# Editing a nanobody against rat kininogen-1

The target was a cystatin-type domain of rat kininogen-1: CNDESLFQAVDTALKKYNAGLKSGNQFVLYQVTEGTKKDGSKTFYSFKYQIKEGNCSVQSGFAWQDCDFKDAEEAATGECTATLEKRRNNKFSIATQICNITPGK

The binder began as this nanobody: QVQLQESGGGLVQAGGSLRLSCAASGYSFSSYVMAWYRQAPGKEREFVAAIDSIGNTLYADSVKGRFTISRDNAKNTVYLQMNSLKPEDTAVYYCAAFRHEGGIKKRYWGQGTQVTVSS

Backbone model:
């Protein structure tokens, strides 16, 4: 799925995840692995995405888009599942999000 | 689309200083993160420093306090001031420009400039 709205939903989800981190480095999008859209009276996007630890701290002022990946052997990795509701003006609200993080070496 | 050209490399004695420059062309320089990476023989390319579009900076632990990244958006140029150089800083230094758009990371590399630090 290459819907522009899907990537905006993924961006919203990852920004929310990173905003909840109290210390350490931000995570950066690696790959969206599954994505579906359900249209009805409301529009929902459900997706799975992979993240990897970036090279910028959560306190650096960098957005996740601006962080590079940390070295592969040292980088923590994550697998996330999320469902977001599409709101007006390409804004999204998060219905669910769960990320499972594997620490780096 | 983005073209990067490094300059300022060379041979320097340990404890000395060098200033690297990277001139950018072909796209809006001010919207990109600019970074320096380096690669020593037989090793993987490693991160050195980055500066975002509004001036926030980030450094690898191995260079903190010795290296300073800066940018001049009017000249489309990023700089790396390297002080207190050590033999282990010997590497080819690469300028990079990147940003993440639409789920795709777009990254551009320069050709590299050799820095050699002799003991």
């Amino acid at each position: 799925c290459n819907d522009e709205s899907l990537f905006q939903a993924v961006d919203t989800a990852l920004k929310k995840y990173n905003a909840g981190l109290k210390s350490g480095n931000q995570f950066v999008l690696y790959q969206v692995t599954e994505g579906t859209k359900k249209d009805g009276s409301k529009t929902f996007y459900s997706f799975k995405y992979q993240i990897k630890e970036g090279n910028c701290s959560v306190q650096s002022g960098f957005a996740w888009q601006d962080c590079d990946f940390k070295d592969a052997e040292e980088a923590a990795t994550g697998e996330c599942t999320a469902t977001l509701e599409k709101r007006r003006n390409n804004k999204f609200s998060i219905a669910t999000q769960i990320c499972n993080i594997t620490p780096g070496k | 689309q983005v073209q990067l050209q490094e300059s300022g490399g060379g041979l320097v004695q340990a404890g000395g200083s060098l200033r690297l420059s990277c001139a950018a062309s072909g796209y809006s320089f001010s919207s990109y993160v600019m970074a320096w990476y380096r690669q020593a023989p037989g090793k993987e390319r490693e991160f050195v420093a980055a500066i975002d579009s509004i001036g926030n900076t980030l450094y690898a632990d191995s260079v903190k306090g010795r290296f300073t990244i800066s940018r001049d958006n009017a000249k489309n140029t990023v700089y790396l001031q390297m002080n207190s150089l050590k033999p282990e800083d010997t590497a080819v230094y690469y300028c990079a420009a990147f940003r993440h758009e639409g789920g795709i990371k777009k990254r551009y590399w320069g050709q590299g400039t050799q820095v050699t630090v002799s003991s």

The site of interest included a hydrophobic patch, formed by target Leu6, Phe7 and Val10 on a helix and Val28, Leu29 and Val32 on a strand. Nearby, the stretch from Asn55 to Phe69 mixed aromatic side chains with the acidic Asp66 and Asp68. Numbering here is sequential along each chain, with no antibody scheme applied.

Every structure and binding change I describe was predicted by a computational model, and none was observed experimentally. Each variant was compared with the best design so far, which I call the parent.

## CDR3 and CDR1

The first variant carried F98L in the binder's CDR3. The starting design had no reliable placement on the target, so Phe98 had no assignable partners. The variant ranked about level with the parent and was set aside. Its placement was just as uncertain.

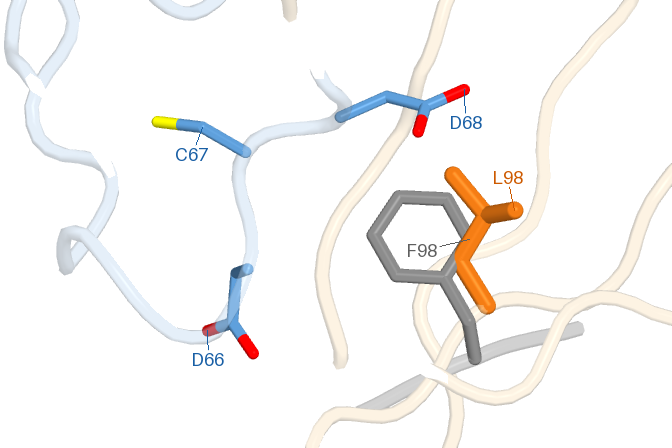
F98L is shown with target Asp66, Cys67 and Asp68, with the old side chain in gray, the new one in orange and target residues in blue. In every panel, a dashed line is a polar contact in that particular model; a bond that most other predictions lack is treated as absent in the text.

Next came H100Y, also in CDR3, where the contacts of His100 were likewise unknown. Computed binding hardly moved, and the parent stayed. The larger ring brought no trustworthy pose.

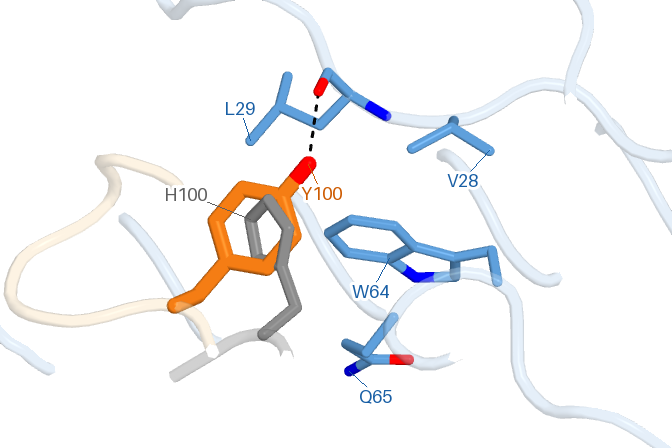
H100Y is shown beside target Val28, Leu29, Trp64 and Gln65.

In CDR1, V33K put a long, positive side chain in place of a valine with no defined partners. This variant ranked lower and was dropped. With neither design reliably docked, contacts could not explain why.

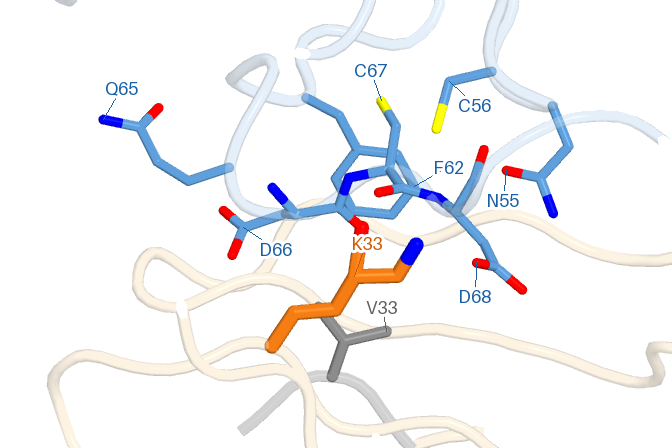
V33K appears with target residues including Phe62, Gln65, Asp66 and Asp68.

G103F/K105R changed two CDR3 residues, neither of which had established contacts. Computed binding went up sharply, and this variant became the parent. The nanobody now had a credible pose, with Phe103 against target Leu6, Phe7, Val10, Leu29 and Val32. Binder Arg105 formed a hydrogen bond to the backbone of target Cys67 and a salt bridge with Asp68. A ring covering the hydrophobic patch and a charge paired nearby plausibly anchored the loop, but this comparison could not divide the credit.

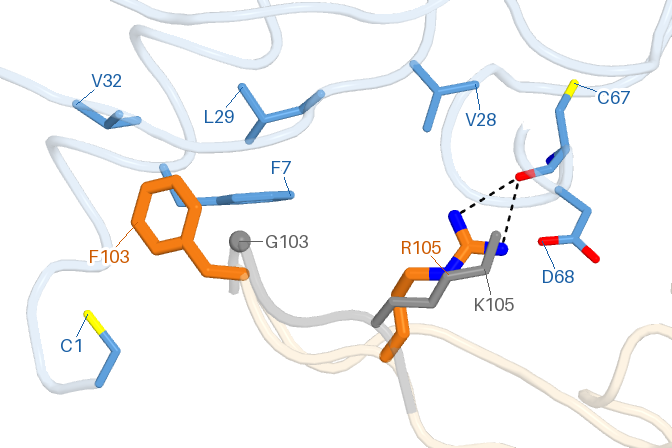
G103F/K105R is shown with target residues including Phe7, Leu29, Val32, Cys67 and Asp68.

On that parent, H100W replaced a histidine that rested against target Gln65. The two designs were about equal by the score, so histidine stayed. Trp100 reached target Phe7, Leu29, Trp64 and Gln65 and hydrogen-bonded to the Gln65 backbone, while binder Phe98 gained contact with target Cys67. The contacts did not reveal why this broader fit brought no advantage.

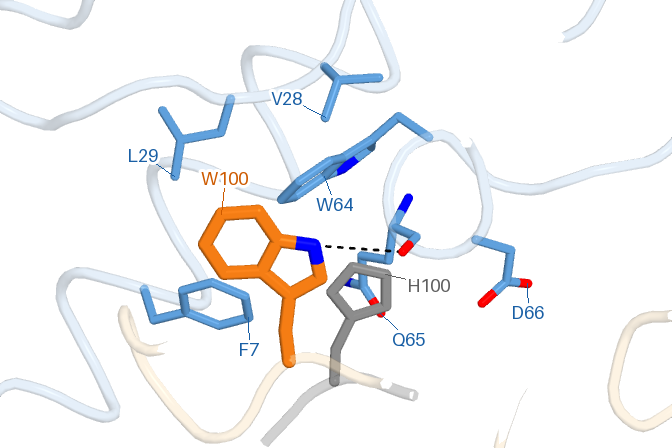
H100W is drawn with target Phe7, Val28, Leu29, Trp64, Gln65 and Asp66.

## CDR2 and the loop around target Phe62

D52N edited an aspartate that touched target Phe62 and lay close to the like charge of target Asp66. The variant ranked higher and was carried forward. Asn52 kept the Phe62 contact, packed against Asp66 and hydrogen-bonded to it. Elsewhere, binder Phe98 met target Cys67, and binder His100 met target Trp64. The likely explanation was that a neutral amide of similar size turned a repulsion into a favorable polar contact.

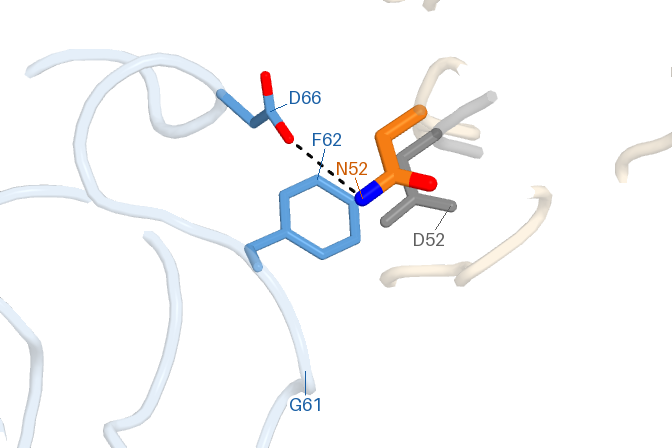
D52N is shown with target Gly61, Phe62 and Asp66.

L58I altered a leucine lying against target Asn55, Cys56 and Phe62. Computed binding went up, and Ile58 joined the parent. It touched the same residues as leucine had, so the contacts did not explain the gain. Branching closer to the backbone may have fitted this surface better.

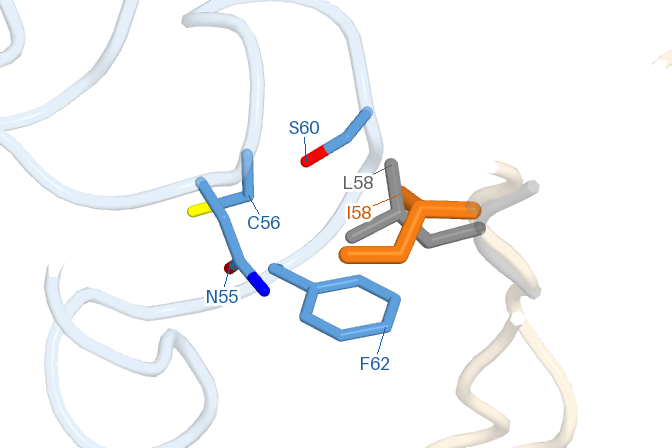
L58I appears beside target Asn55, Cys56, Ser60 and Phe62.

N56R replaced a binder asparagine that touched target Gly61 and Phe62 and hydrogen-bonded to the Gly61 backbone. The ranking was essentially unchanged, and the parent was retained. Arg56 kept only the Phe62 contact. Binder Ala50 also left target Phe62, while binder Phe98 reached target Asp68. Either the lost interactions mattered little or something offset them.

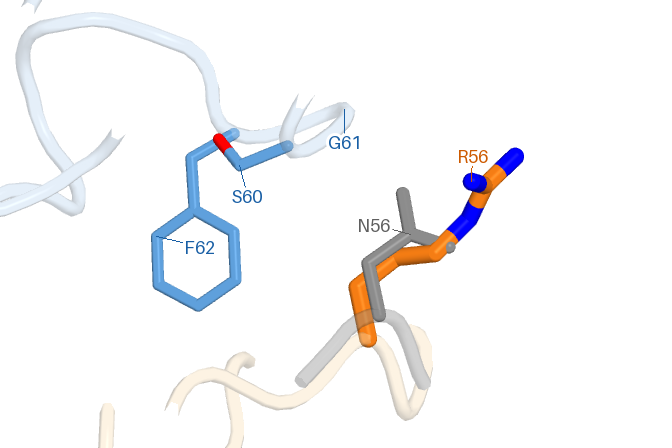
N56R is shown with target Ser60, Gly61 and Phe62.

## CDR3 and the hydrophobic patch

F103T exchanged the ring that lay across target Leu6, Phe7, Val10, Leu29 and Val32 for a small polar side chain. The result was inferior by the score, so phenylalanine stayed. Thr103 reached only Phe7 and Leu29, although binder Phe98 picked up target Asp68. This variant isolated position 103 and suggested that broad nonpolar coverage of the patch mattered.

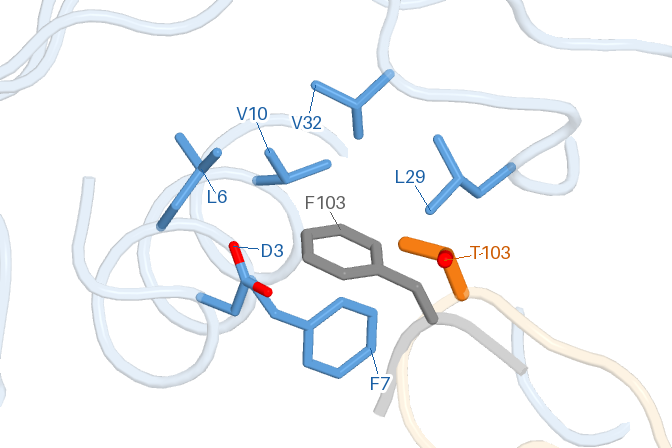
F103T is drawn with target Asp3, Leu6, Phe7, Val10, Leu29 and Val32.

H100W was then made in the parent carrying D52N/L58I, where His100 touched target Trp64 and Gln65. It ranked higher and was kept. Trp100 again packed against target Phe7, Leu29, Trp64 and Gln65 and bonded to the Gln65 backbone. Binder Arg105 also regained its salt bridge to target Asp68, which had lapsed in the parent's model, and touched Phe69.

An indole offers both a broad nonpolar face and a hydrogen-bond donor, which seemed to suit this spot. Yet the same tryptophan contacts had earlier brought no gain, so the benefit may have depended on how the edited CDR2 seated the rest of the binder.

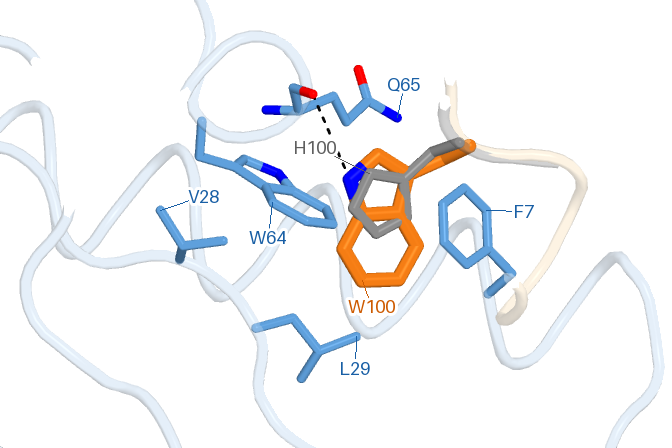
H100W is shown with target Phe7, Val28, Leu29, Trp64 and Gln65.

## Along the target from Asn55 to Phe69

I58Y/R105W edited CDR2 and CDR3 together. Binder Ile58 had touched target Asn55, Cys56 and Phe62, while Arg105 had engaged the Cys67 backbone, Asp68 and Phe69. Computed binding went down steeply, and both edits were discarded.

Tyr58 added contacts with target Ser57 and Ser60 and hydrogen bonds to the Asn55 and Ser57 backbones. Trp105 merely rested on Asp68, with no salt bridge or backbone bond. Binder Tyr37, Phe47 and Phe98 gained packing, but binder Asn56 lost its packing on target Gly61, and Trp100 lost its bond to target Gln65. Removing the arginine's polar interactions was a plausible cause, though the bulkier tyrosine could also have shifted the interface.

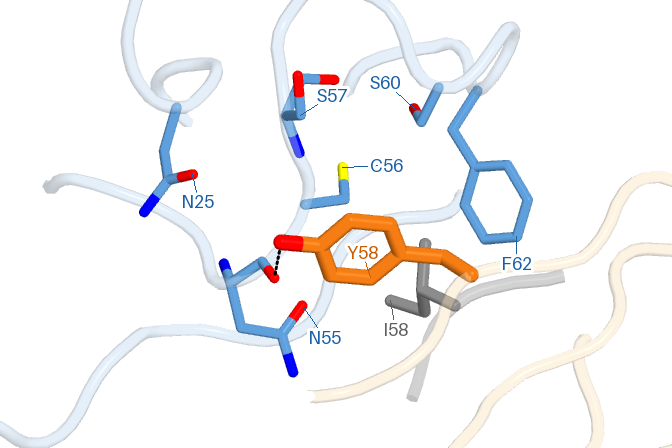
I58Y is shown with target residues including Asn55, Cys56, Ser57 and Phe62.

N52W replaced the CDR2 asparagine, which by now packed against target Phe62 and Asp66 and hydrogen-bonded to Asp66 and the Gly61 backbone. The variant ranked far lower and was rejected. It could no longer be placed reliably on the target. Tryptophan was probably too large for this spot and unable to reproduce the amide's bonds.

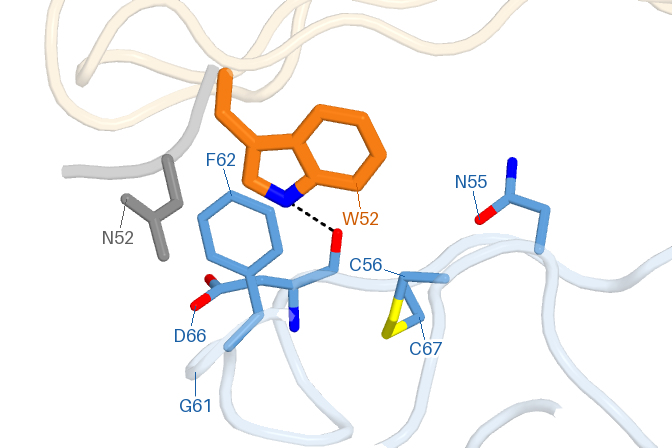
N52W appears with target residues including Gly61, Phe62, Asp66 and Cys67.

In CDR1, V33T changed a valine that leaned on target Asp66. Computed binding held about steady, and valine remained. The similarly shaped Thr33 hydrogen-bonded to Asp66, a gain that perhaps only repaid the cost of taking its hydroxyl out of water.

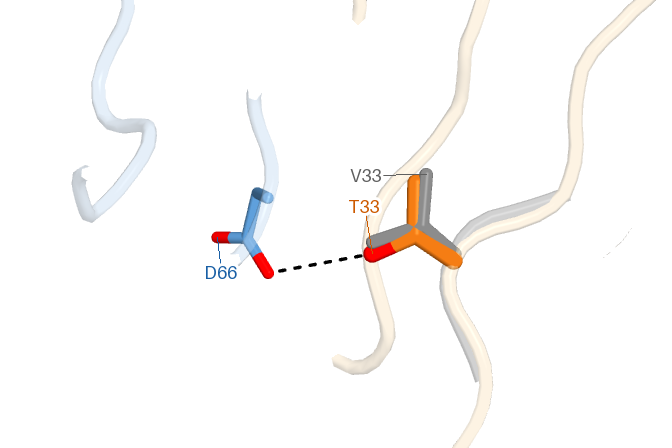
V33T is shown next to target Asp66.

## CDR3 around target Gln65

W100R replaced the indole that touched target Phe7, Leu29, Trp64 and Gln65 and bonded to the Gln65 backbone. By the score it was inferior, and the parent stood. Arg100 kept the other partners but lost Leu29 and the backbone bond. Binder Asn52 also lost its bond to target Asp66, Phe103 its contact with Val10, and Arg105 its contact with Phe69. A flexible, charged chain apparently supported this arrangement less well than the rigid ring.

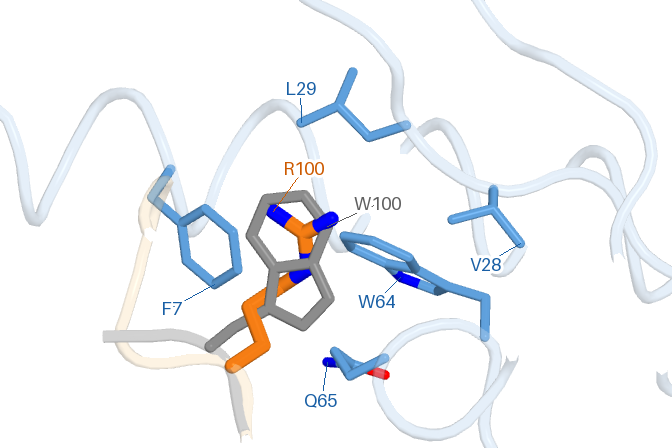
W100R is drawn with target Phe7, Val28, Leu29, Trp64 and Gln65.

F98L was tried on the current parent, where Phe98 packed against target Asp66 and Cys67. Computed binding went down, so the edit was dropped. Leu98 only grazed Gln65, Asp66 and Cys67, while binder Phe103 and Ile104 gained contact with target Cys1. Leucine probably lacked the ring's reach, a difference that may not have registered earlier, when there was no settled interface.

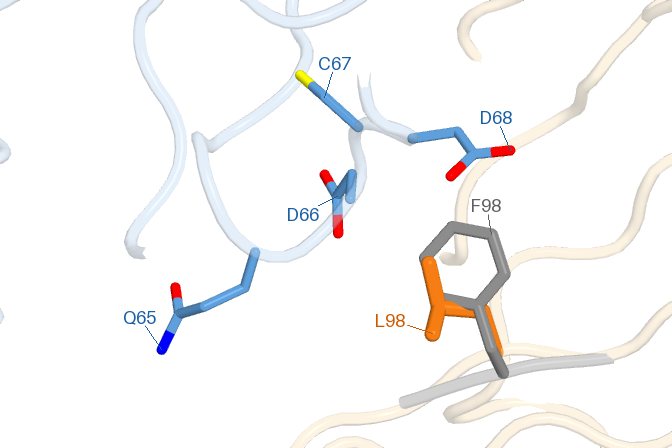
F98L appears with target Gln65, Asp66, Cys67 and Asp68.

## CDR2 beside target Gly61

N56M exchanged the binder asparagine that bonded to the target's Gly61 backbone and touched Gly61 and Phe62. It ranked lower and was not kept. Met56 preserved the packing without the hydrogen bond, while binder Ala50 left target Phe62 and binder Phe98 reached target Asp68. Arginine had lost the same bond without penalty in an earlier parent, so that loss alone did not explain the decline. The position may have preferred a polar side chain.

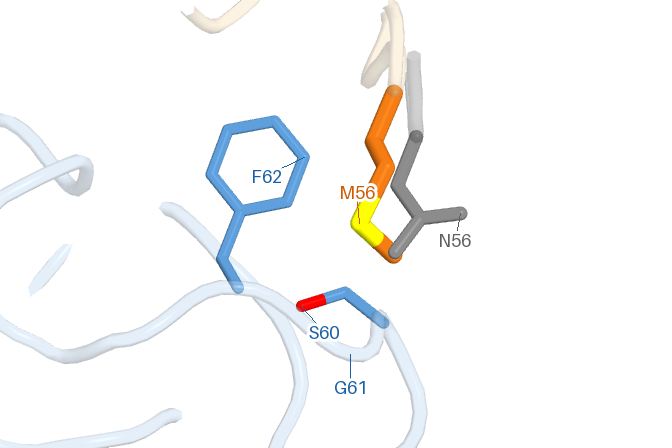
N56M is shown beside target Ser60, Gly61 and Phe62.

## The whole interface

The best design carried D52N/L58I/H100W/G103F/K105R. It ranked far higher than the start and had a confidently predicted interface.

Its sequence was: QVQLQESGGGLVQAGGSLRLSCAASGYSFSSYVMAWYRQAPGKEREFVAAINSIGNTIYADSVKGRFTISRDNAKNTVYLQMNSLKPEDTAVYYCAAFRWEGFIRKRYWGQGTQVTVSS

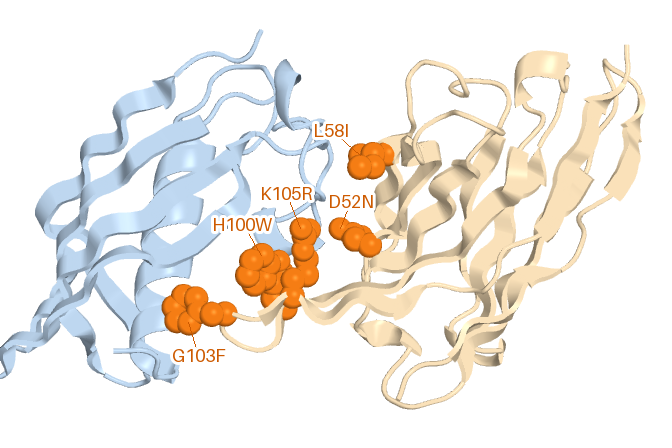
The final complex is shown with the target in pale blue, the binder in pale orange and the side chains that differ from the start as orange spheres.

So what did this target want from a binder? In CDR3, the predictions favored aromatic side chains: Phe103 over the hydrophobic patch, Phe98 against target Asp66 and Cys67 and, with the edited CDR2, Trp100 between the patch and target Gln65. The best design also met target Asp68 with binder Arg105, Arg107 and framework Tyr37, though their separate contributions were untested.

In CDR2, the predictions favored a compact, neutral hydrogen-bonding residue at position 52, isoleucine over leucine at 58, and asparagine or arginine at 56. Position 33 in CDR1 accepted valine or threonine.

They argued against a negative charge or a bulky ring at 52, methionine at 56, and trading the CDR3 rings for leucine at 98, arginine at 100 or threonine at 103. They also disfavored I58Y/R105W as a pair and, in the starting design, lysine at 33. Added contacts alone did not reliably raise computed binding, so each side chain had to be judged within the interface around it.